# Nanobody mutations at a helix and loop site on Leptospira SCO1/SenC

An aspartate on a helix of the target, SCO1/SenC from Leptospira, stood out at this site: a charged side chain beside a hydrophobic patch, approached by both CDR1 and CDR2 of the starting nanobody. All structures and binding effects described here were computed, not measured.

Target sequence: MDLSSAWETDQGKTVTFQKLAGEKFILSVFYTSCKTVCPLVIRDLKEMDRNRTFQNEKIVLVDIDAKDKAIDLENFRKREELNDRWILIRGTEPNIRELAAVLEINYRSNGPEIEHTVGKFEVSEDGQIRKIIERKPVLE

Starting nanobody: QVQLQESGGGLVQAGGSLRLSCAASGSVTSIYLAGWYRQAPGKQREFVAISINRFANYAGSVKGRFTISRDNAKNTVYLQMNSLEPEDTAVYYCNVEVDGRMYWGQGTQVTVSA

Numbering runs sequentially along each chain and follows no antibody scheme. In the starting model, which served as the first lead, binder Tyr32 and Asn53 hydrogen-bonded to that aspartate, Asp44. Binder Leu33, Ile50 and Ile52 covered the patch formed by target Val37, Leu40, Val41 and Val118, while CDR3 reached the backbone of Val118.

## Ser30Arg and Glu97Asp

Ser30Arg with Glu97Asp was predicted to be about equivalent to the starting design. In CDR1, Ser30 had grazed target Glu134, whereas arginine rested against target Arg135. In CDR3, the shorter aspartate lost the hydrogen bond from Glu97 to the target Val118 backbone. A gain may have offset a loss, and neither mutation was kept.

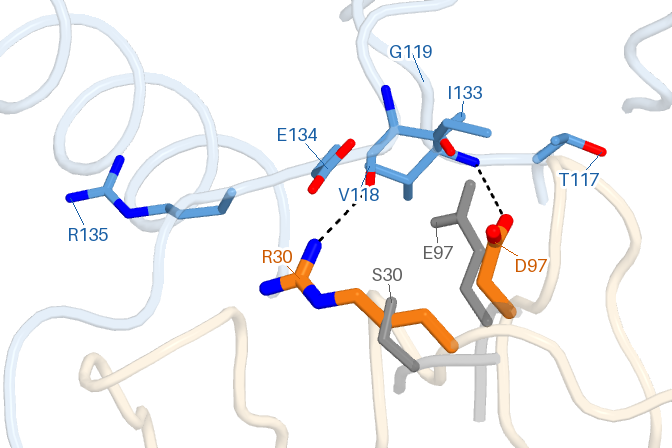
Ser30Arg and Glu97Asp, with old side chains gray, new ones orange, and target residues, including Val118, Glu134 and Arg135, blue. These views use one predicted model apiece and draw its polar contacts as dashes; the description keeps to bonds found in a majority of the models.

## Tyr32Glu and Phe55Tyr

Tyr32Glu and Phe55Tyr together weakened predicted binding. Tyr32 had contacted target Asp44, Val118 and Lys120, and Phe55 in CDR2 had lain along target Arg43, Asp44 and Glu47. The variant could not be placed reliably, so repulsion between the new glutamate and target Asp44 remained only a possible cause.

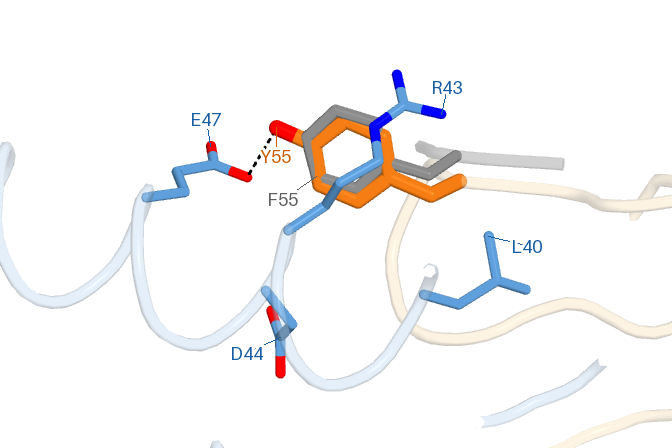
Phe55Tyr with target Leu40, Arg43, Asp44 and Glu47.

## Gly100Ala

Gly100Ala appeared neutral in the computation. This CDR3 position exchanged a marginal contact with target Thr117 for packing against target Lys131, and binder Glu97 gained a hydrogen bond to the target Gly119 backbone. These contacts brought no evident advantage, and glycine stayed.

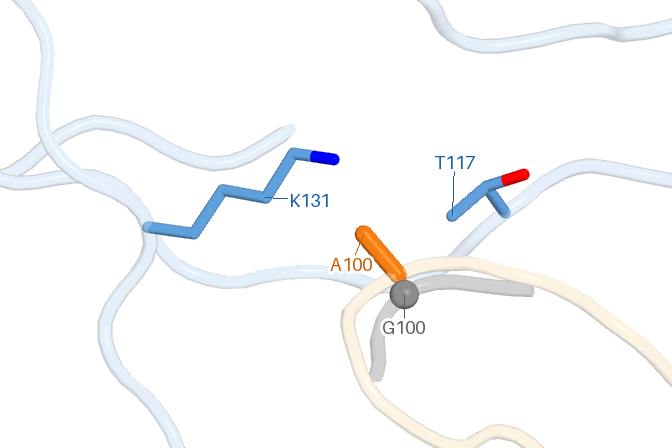
Gly100Ala with target Thr117 and Lys131.

## Tyr32Arg and Glu97Ile

The complex bearing Tyr32Arg and Glu97Ile was expected to be far looser than that of the current lead. Both original residues had touched target Val118, and no dependable binding geometry emerged for their replacements. Losing an aromatic ring and a hydrogen-bonding side chain at once may have left that loop poorly held.

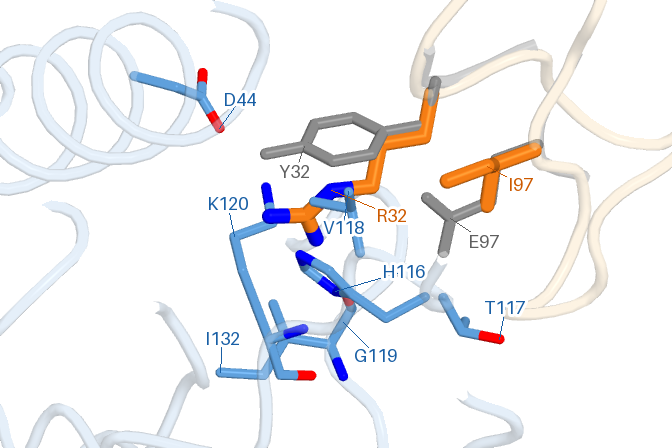
Tyr32Arg and Glu97Ile laid onto the earlier design's pose, with target Asp44, Val118 and Lys120.

## Arg54Tyr and Phe55Lys

Against the current lead, Arg54Tyr with Phe55Lys was predicted to be far worse. Arg54 had formed a salt bridge with target Glu47, next to where Phe55 covered the helix. The variant's placement was uncertain, but removing that charge pair and putting lysine near target Arg43 could both have contributed.

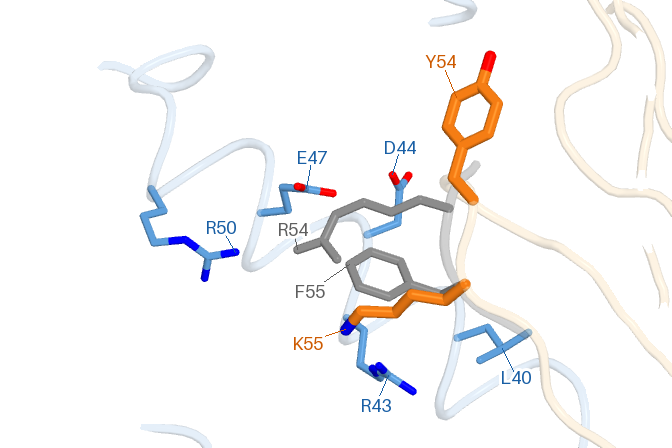
Arg54Tyr and Phe55Lys laid onto the earlier design's pose, with target Arg43, Asp44, Glu47 and Arg50.

## Ile52Leu and Glu97Gln

Ile52Leu and Glu97Gln strengthened modelled binding, and this design became the current lead. Leu52 stayed against target Leu40 and Val41 but no longer touched Asp44. Gln97 kept the bond to the target Val118 backbone and added contact with Thr117. The pair prevailed even though binder Tyr32 lost its hydrogen bond to target Asp44; this comparison did not separate the two mutations.

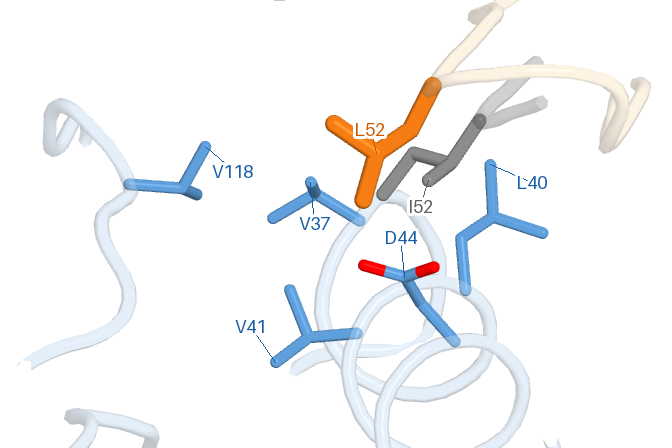
Ile52Leu with target Val37, Leu40, Val41, Asp44 and Val118.

## Tyr32Asn and Met102Phe

Tyr32Asn with Met102Phe appeared to boost computed binding, and both were carried forward. Asn32 gave up the tyrosine's contacts with target Val118 and Lys120 and found no stable partner. In CDR3, Met102 had touched only target Thr117, while phenylalanine spread across Glu115, His116 and Thr117. Binder Leu52 also reached target Val118, and the binder Gly100 backbone bonded to target Thr117. Broader CDR3 coverage plausibly outweighed the CDR1 losses, though neither mutation was tested alone.

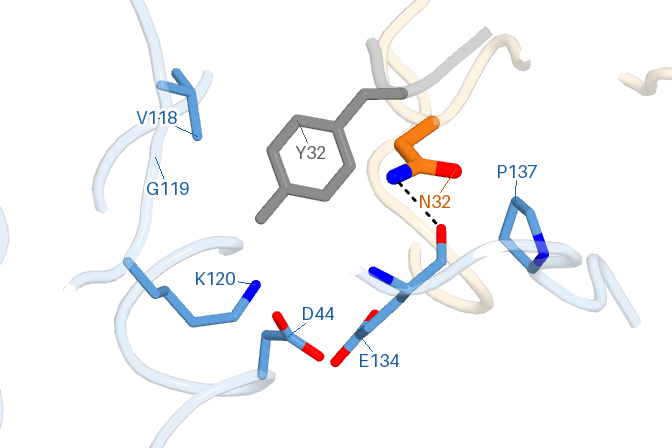
Tyr32Asn with target Asp44, Val118 and Lys120.

## Gln97Met

With Gln97Met, the modelled complex was likely looser than with the current lead. Methionine preserved packing against target Thr117 and Val118 but lost the backbone hydrogen bond, suggesting that similar bulk could not stand in for the amide.

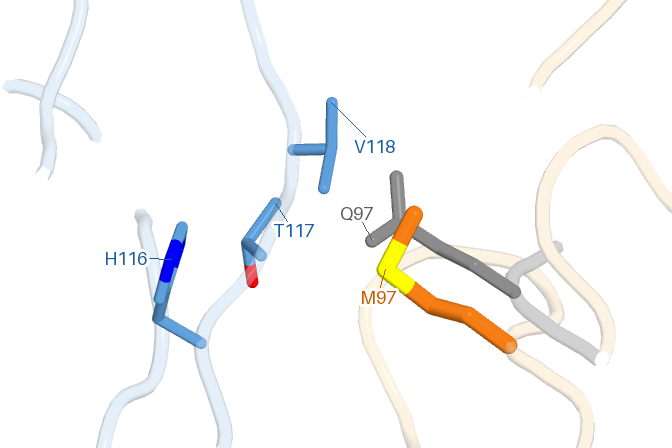
Gln97Met with target His116, Thr117 and Val118.

## Asn53Met

Asn53Met was predicted to be worse than the current lead. Asn53 in CDR2 had hydrogen-bonded to target Asp44 and leaned on Glu134; methionine only brushed these and nearby residues. Binder Asn32 gained a bond to the target Val118 backbone, while binder Leu33 lost contact with that valine. The acidic surroundings probably suited a polar donor better.

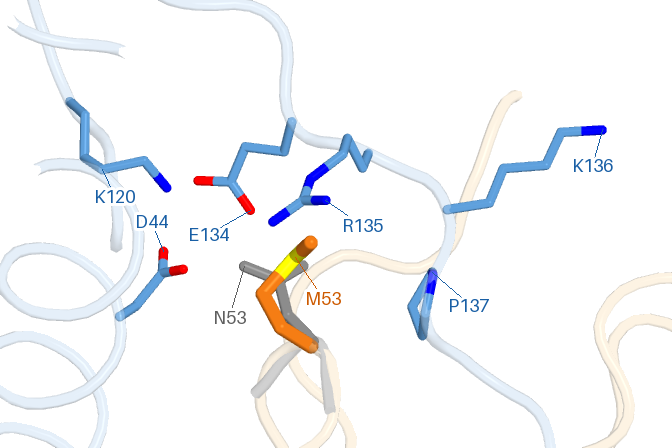
Asn53Met with target Asp44, Glu134 and Lys136.

## Asn32Val and Leu52Arg

Asn32Val and Leu52Arg greatly weakened predicted binding, and the nanobody adopted a different pose. Position 32 had no consistent contact before or after. Leu52 had sat among target Leu40, Val41 and Val118, whereas arginine bonded to the target Val102 backbone and lay against target Glu104. The hydrophobic patch probably could not accommodate a long, charged side chain.

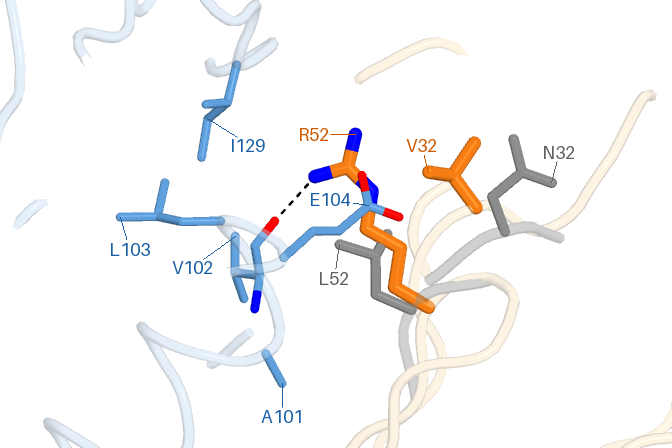
Leu52Arg and Asn32Val, with the old binder laid onto the new pose, near target Val102, Leu103 and Glu104.

## Val98Asp

Val98Asp appeared to improve computed binding and joined the current lead. Neither side chain at this CDR3 position steadily touched the target, so direct contacts did not explain the result. Elsewhere, binder Asn95 gained a hydrogen bond to target Glu115, binder Gln97 gained one to the target His116 backbone, and binder Phe55 reached target Leu40. The mutation may have acted through the shape of the loop.

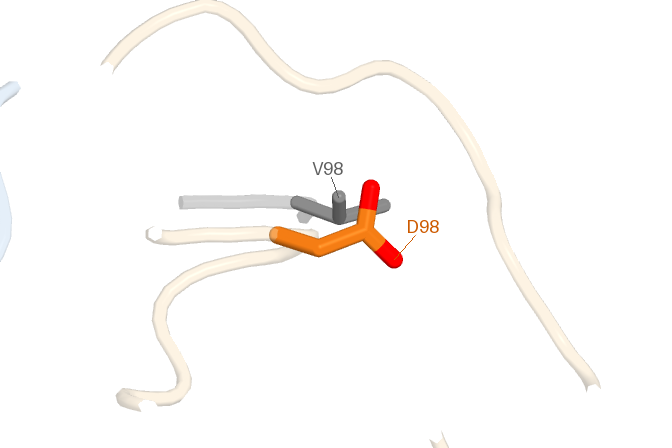
Val98Asp, with no target residue close enough to be drawn.

## Leu52Ile and Phe102Lys

The complex carrying Leu52Ile and Phe102Lys was expected to be much looser than that of the current lead. Isoleucine traded contact with target Val118 for Asp44. Lysine bonded to the target His116 backbone but, of the ring's packing across target Asn106, Glu115, His116 and Thr117, retained only Thr117. The contacts gained with Val98Asp also vanished, and new ones elsewhere apparently did not compensate.

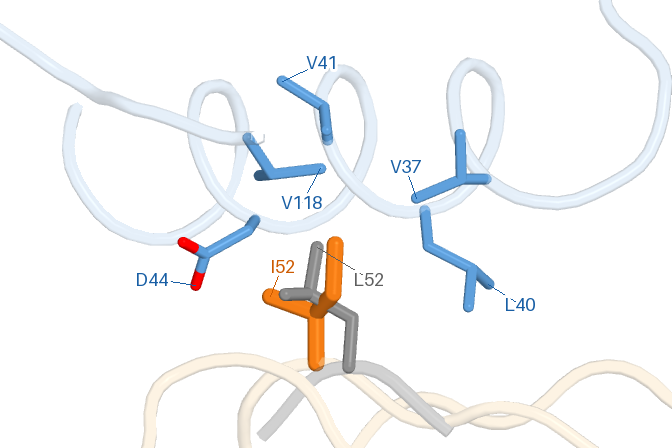
Leu52Ile with target Leu40, Val41, Asp44 and Val118.

## Leu33Val

Leu33Val was predicted to be better than the current lead and was adopted. In CDR1, leucine had by then touched only target Val37, while valine met both Val37 and Val118. Binder Asn32 also gained a bond to the target Val118 backbone. The smaller side chain may have let CDR1 settle closer.

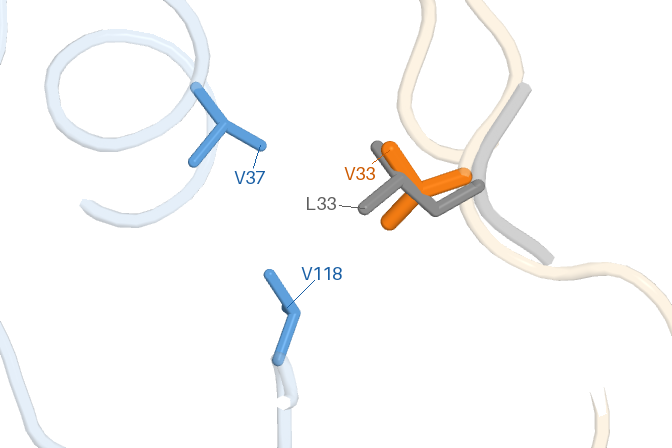
Leu33Val with target Val37 and Val118.

## Gly100Asn

Gly100Asn reduced modelled binding. The glycine backbone had bonded to target Asn106 and Thr117. Asparagine kept the first bond and added one to the target Glu104 backbone, but the Thr117 bond disappeared, as did that between binder Gln97 and target His116. Since alanine had been tolerated in the starting design, the cost may have been specific to asparagine or to this later loop arrangement.

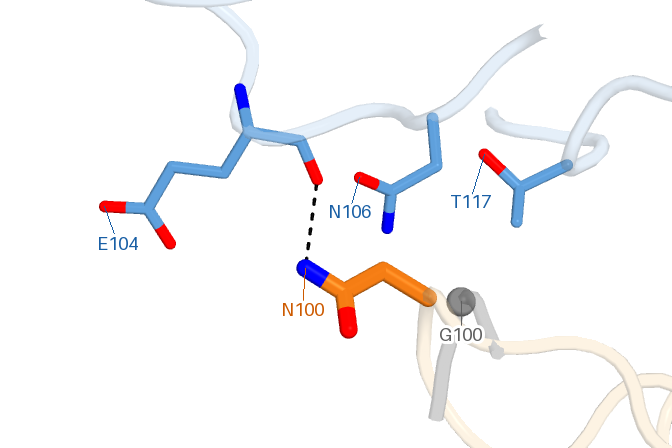
Gly100Asn with target Glu104, Asn106 and Thr117.

## Val33Leu and Phe102Tyr

Val33Leu with Phe102Tyr appeared to compromise computed binding severely. Leucine still touched target Val37 and Val118. Tyrosine bonded to the target His116 backbone but lost packing against Asn106, Arg108 and Thr117, and binder Asn32, Asn95 and Gln97 each lost a hydrogen bond. Leucine had already compared poorly with valine, so the added hydroxyl could not take all the blame.

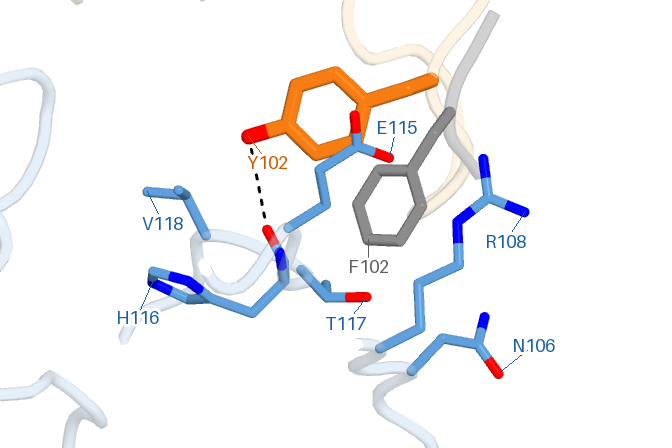
Phe102Tyr with target Asn106, Arg108, Glu115, His116 and Thr117.

## Gln97Glu

The modelled complex bearing Gln97Glu was likely looser than with the current lead. Glutamate stayed against target Thr117 but lost the backbone bonds to His116 and Val118, and binder Asn95 and Gly100 also lost bonds. An amide can both donate and accept hydrogen bonds while a carboxylate only accepts, which probably explained the preference.

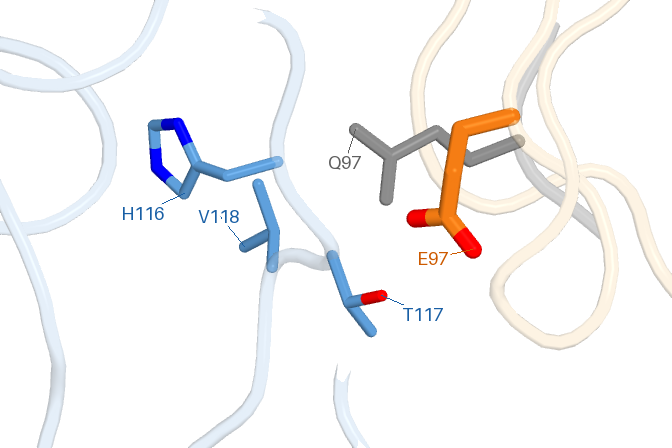
Gln97Glu with target His116, Thr117 and Val118.

## Gln97Tyr

Gln97Tyr was predicted to be far worse than the current lead. The ring rested on target Val118 without the glutamine's backbone bonds. Binder Asn32 and Leu52 lost their contacts with that valine, and binder Asn95 its bond to target Glu115, suggesting that the added bulk displaced its neighbours.

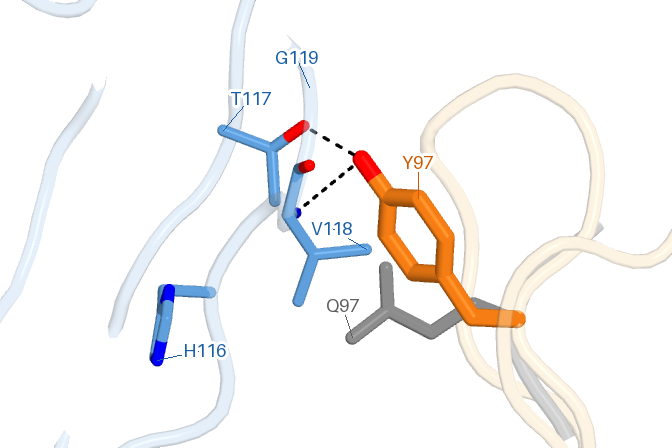
Gln97Tyr with target His116, Thr117, Val118 and Gly119.

## The final design and what the target favored

The best design carried Tyr32Asn, Leu33Val, Ile52Leu, Glu97Gln, Val98Asp and Met102Phe. It was predicted to bind far better than the start, with a confidently modelled interface.

Final nanobody: QVQLQESGGGLVQAGGSLRLSCAASGSVTSINVAGWYRQAPGKQREFVAISLNRFANYAGSVKGRFTISRDNAKNTVYLQMNSLEPEDTAVYYCNVQDDGRFYWGQGTQVTVSA

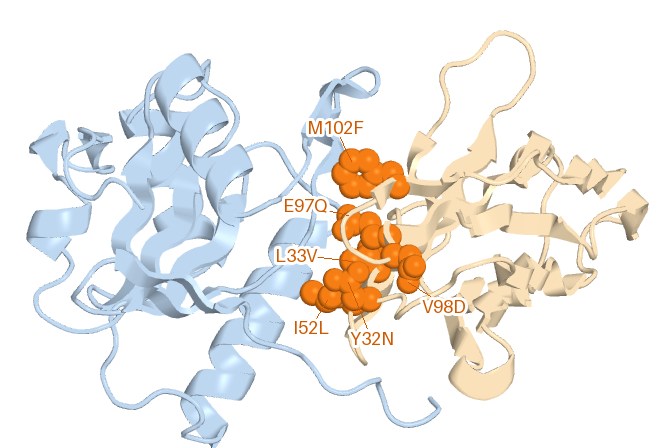
The whole final complex, with the target pale blue, the binder pale orange, and side chains that differ from the start as orange spheres.

At the hydrophobic patch, the predictions favored modest aliphatic side chains: binder Val33, Ile50 and Leu52 over target Val37, Leu40, Val41 and Val118. Along the helix, they favored a donor at binder position 53 for target Asp44, and retaining Arg54 and Phe55 near target Glu47, although Arg54 and Phe55 were never mutated singly.

Along target Glu115 to Val118, they favored binder Gln97 for backbone hydrogen bonds, Gly100 in the loop, and the broad nonpolar face of Phe102, a position varied only in paired mutations. Asp98 helped without steady contact, and Asn32 came to bond to the target Val118 backbone.

The predictions argued against methionine, tyrosine or glutamate in place of Gln97, methionine at 53 and asparagine at 100. Less directly, the paired mutations counselled against charge at binder positions 32, 52, 55 and 102, and against tyrosine in place of Phe55 or Phe102.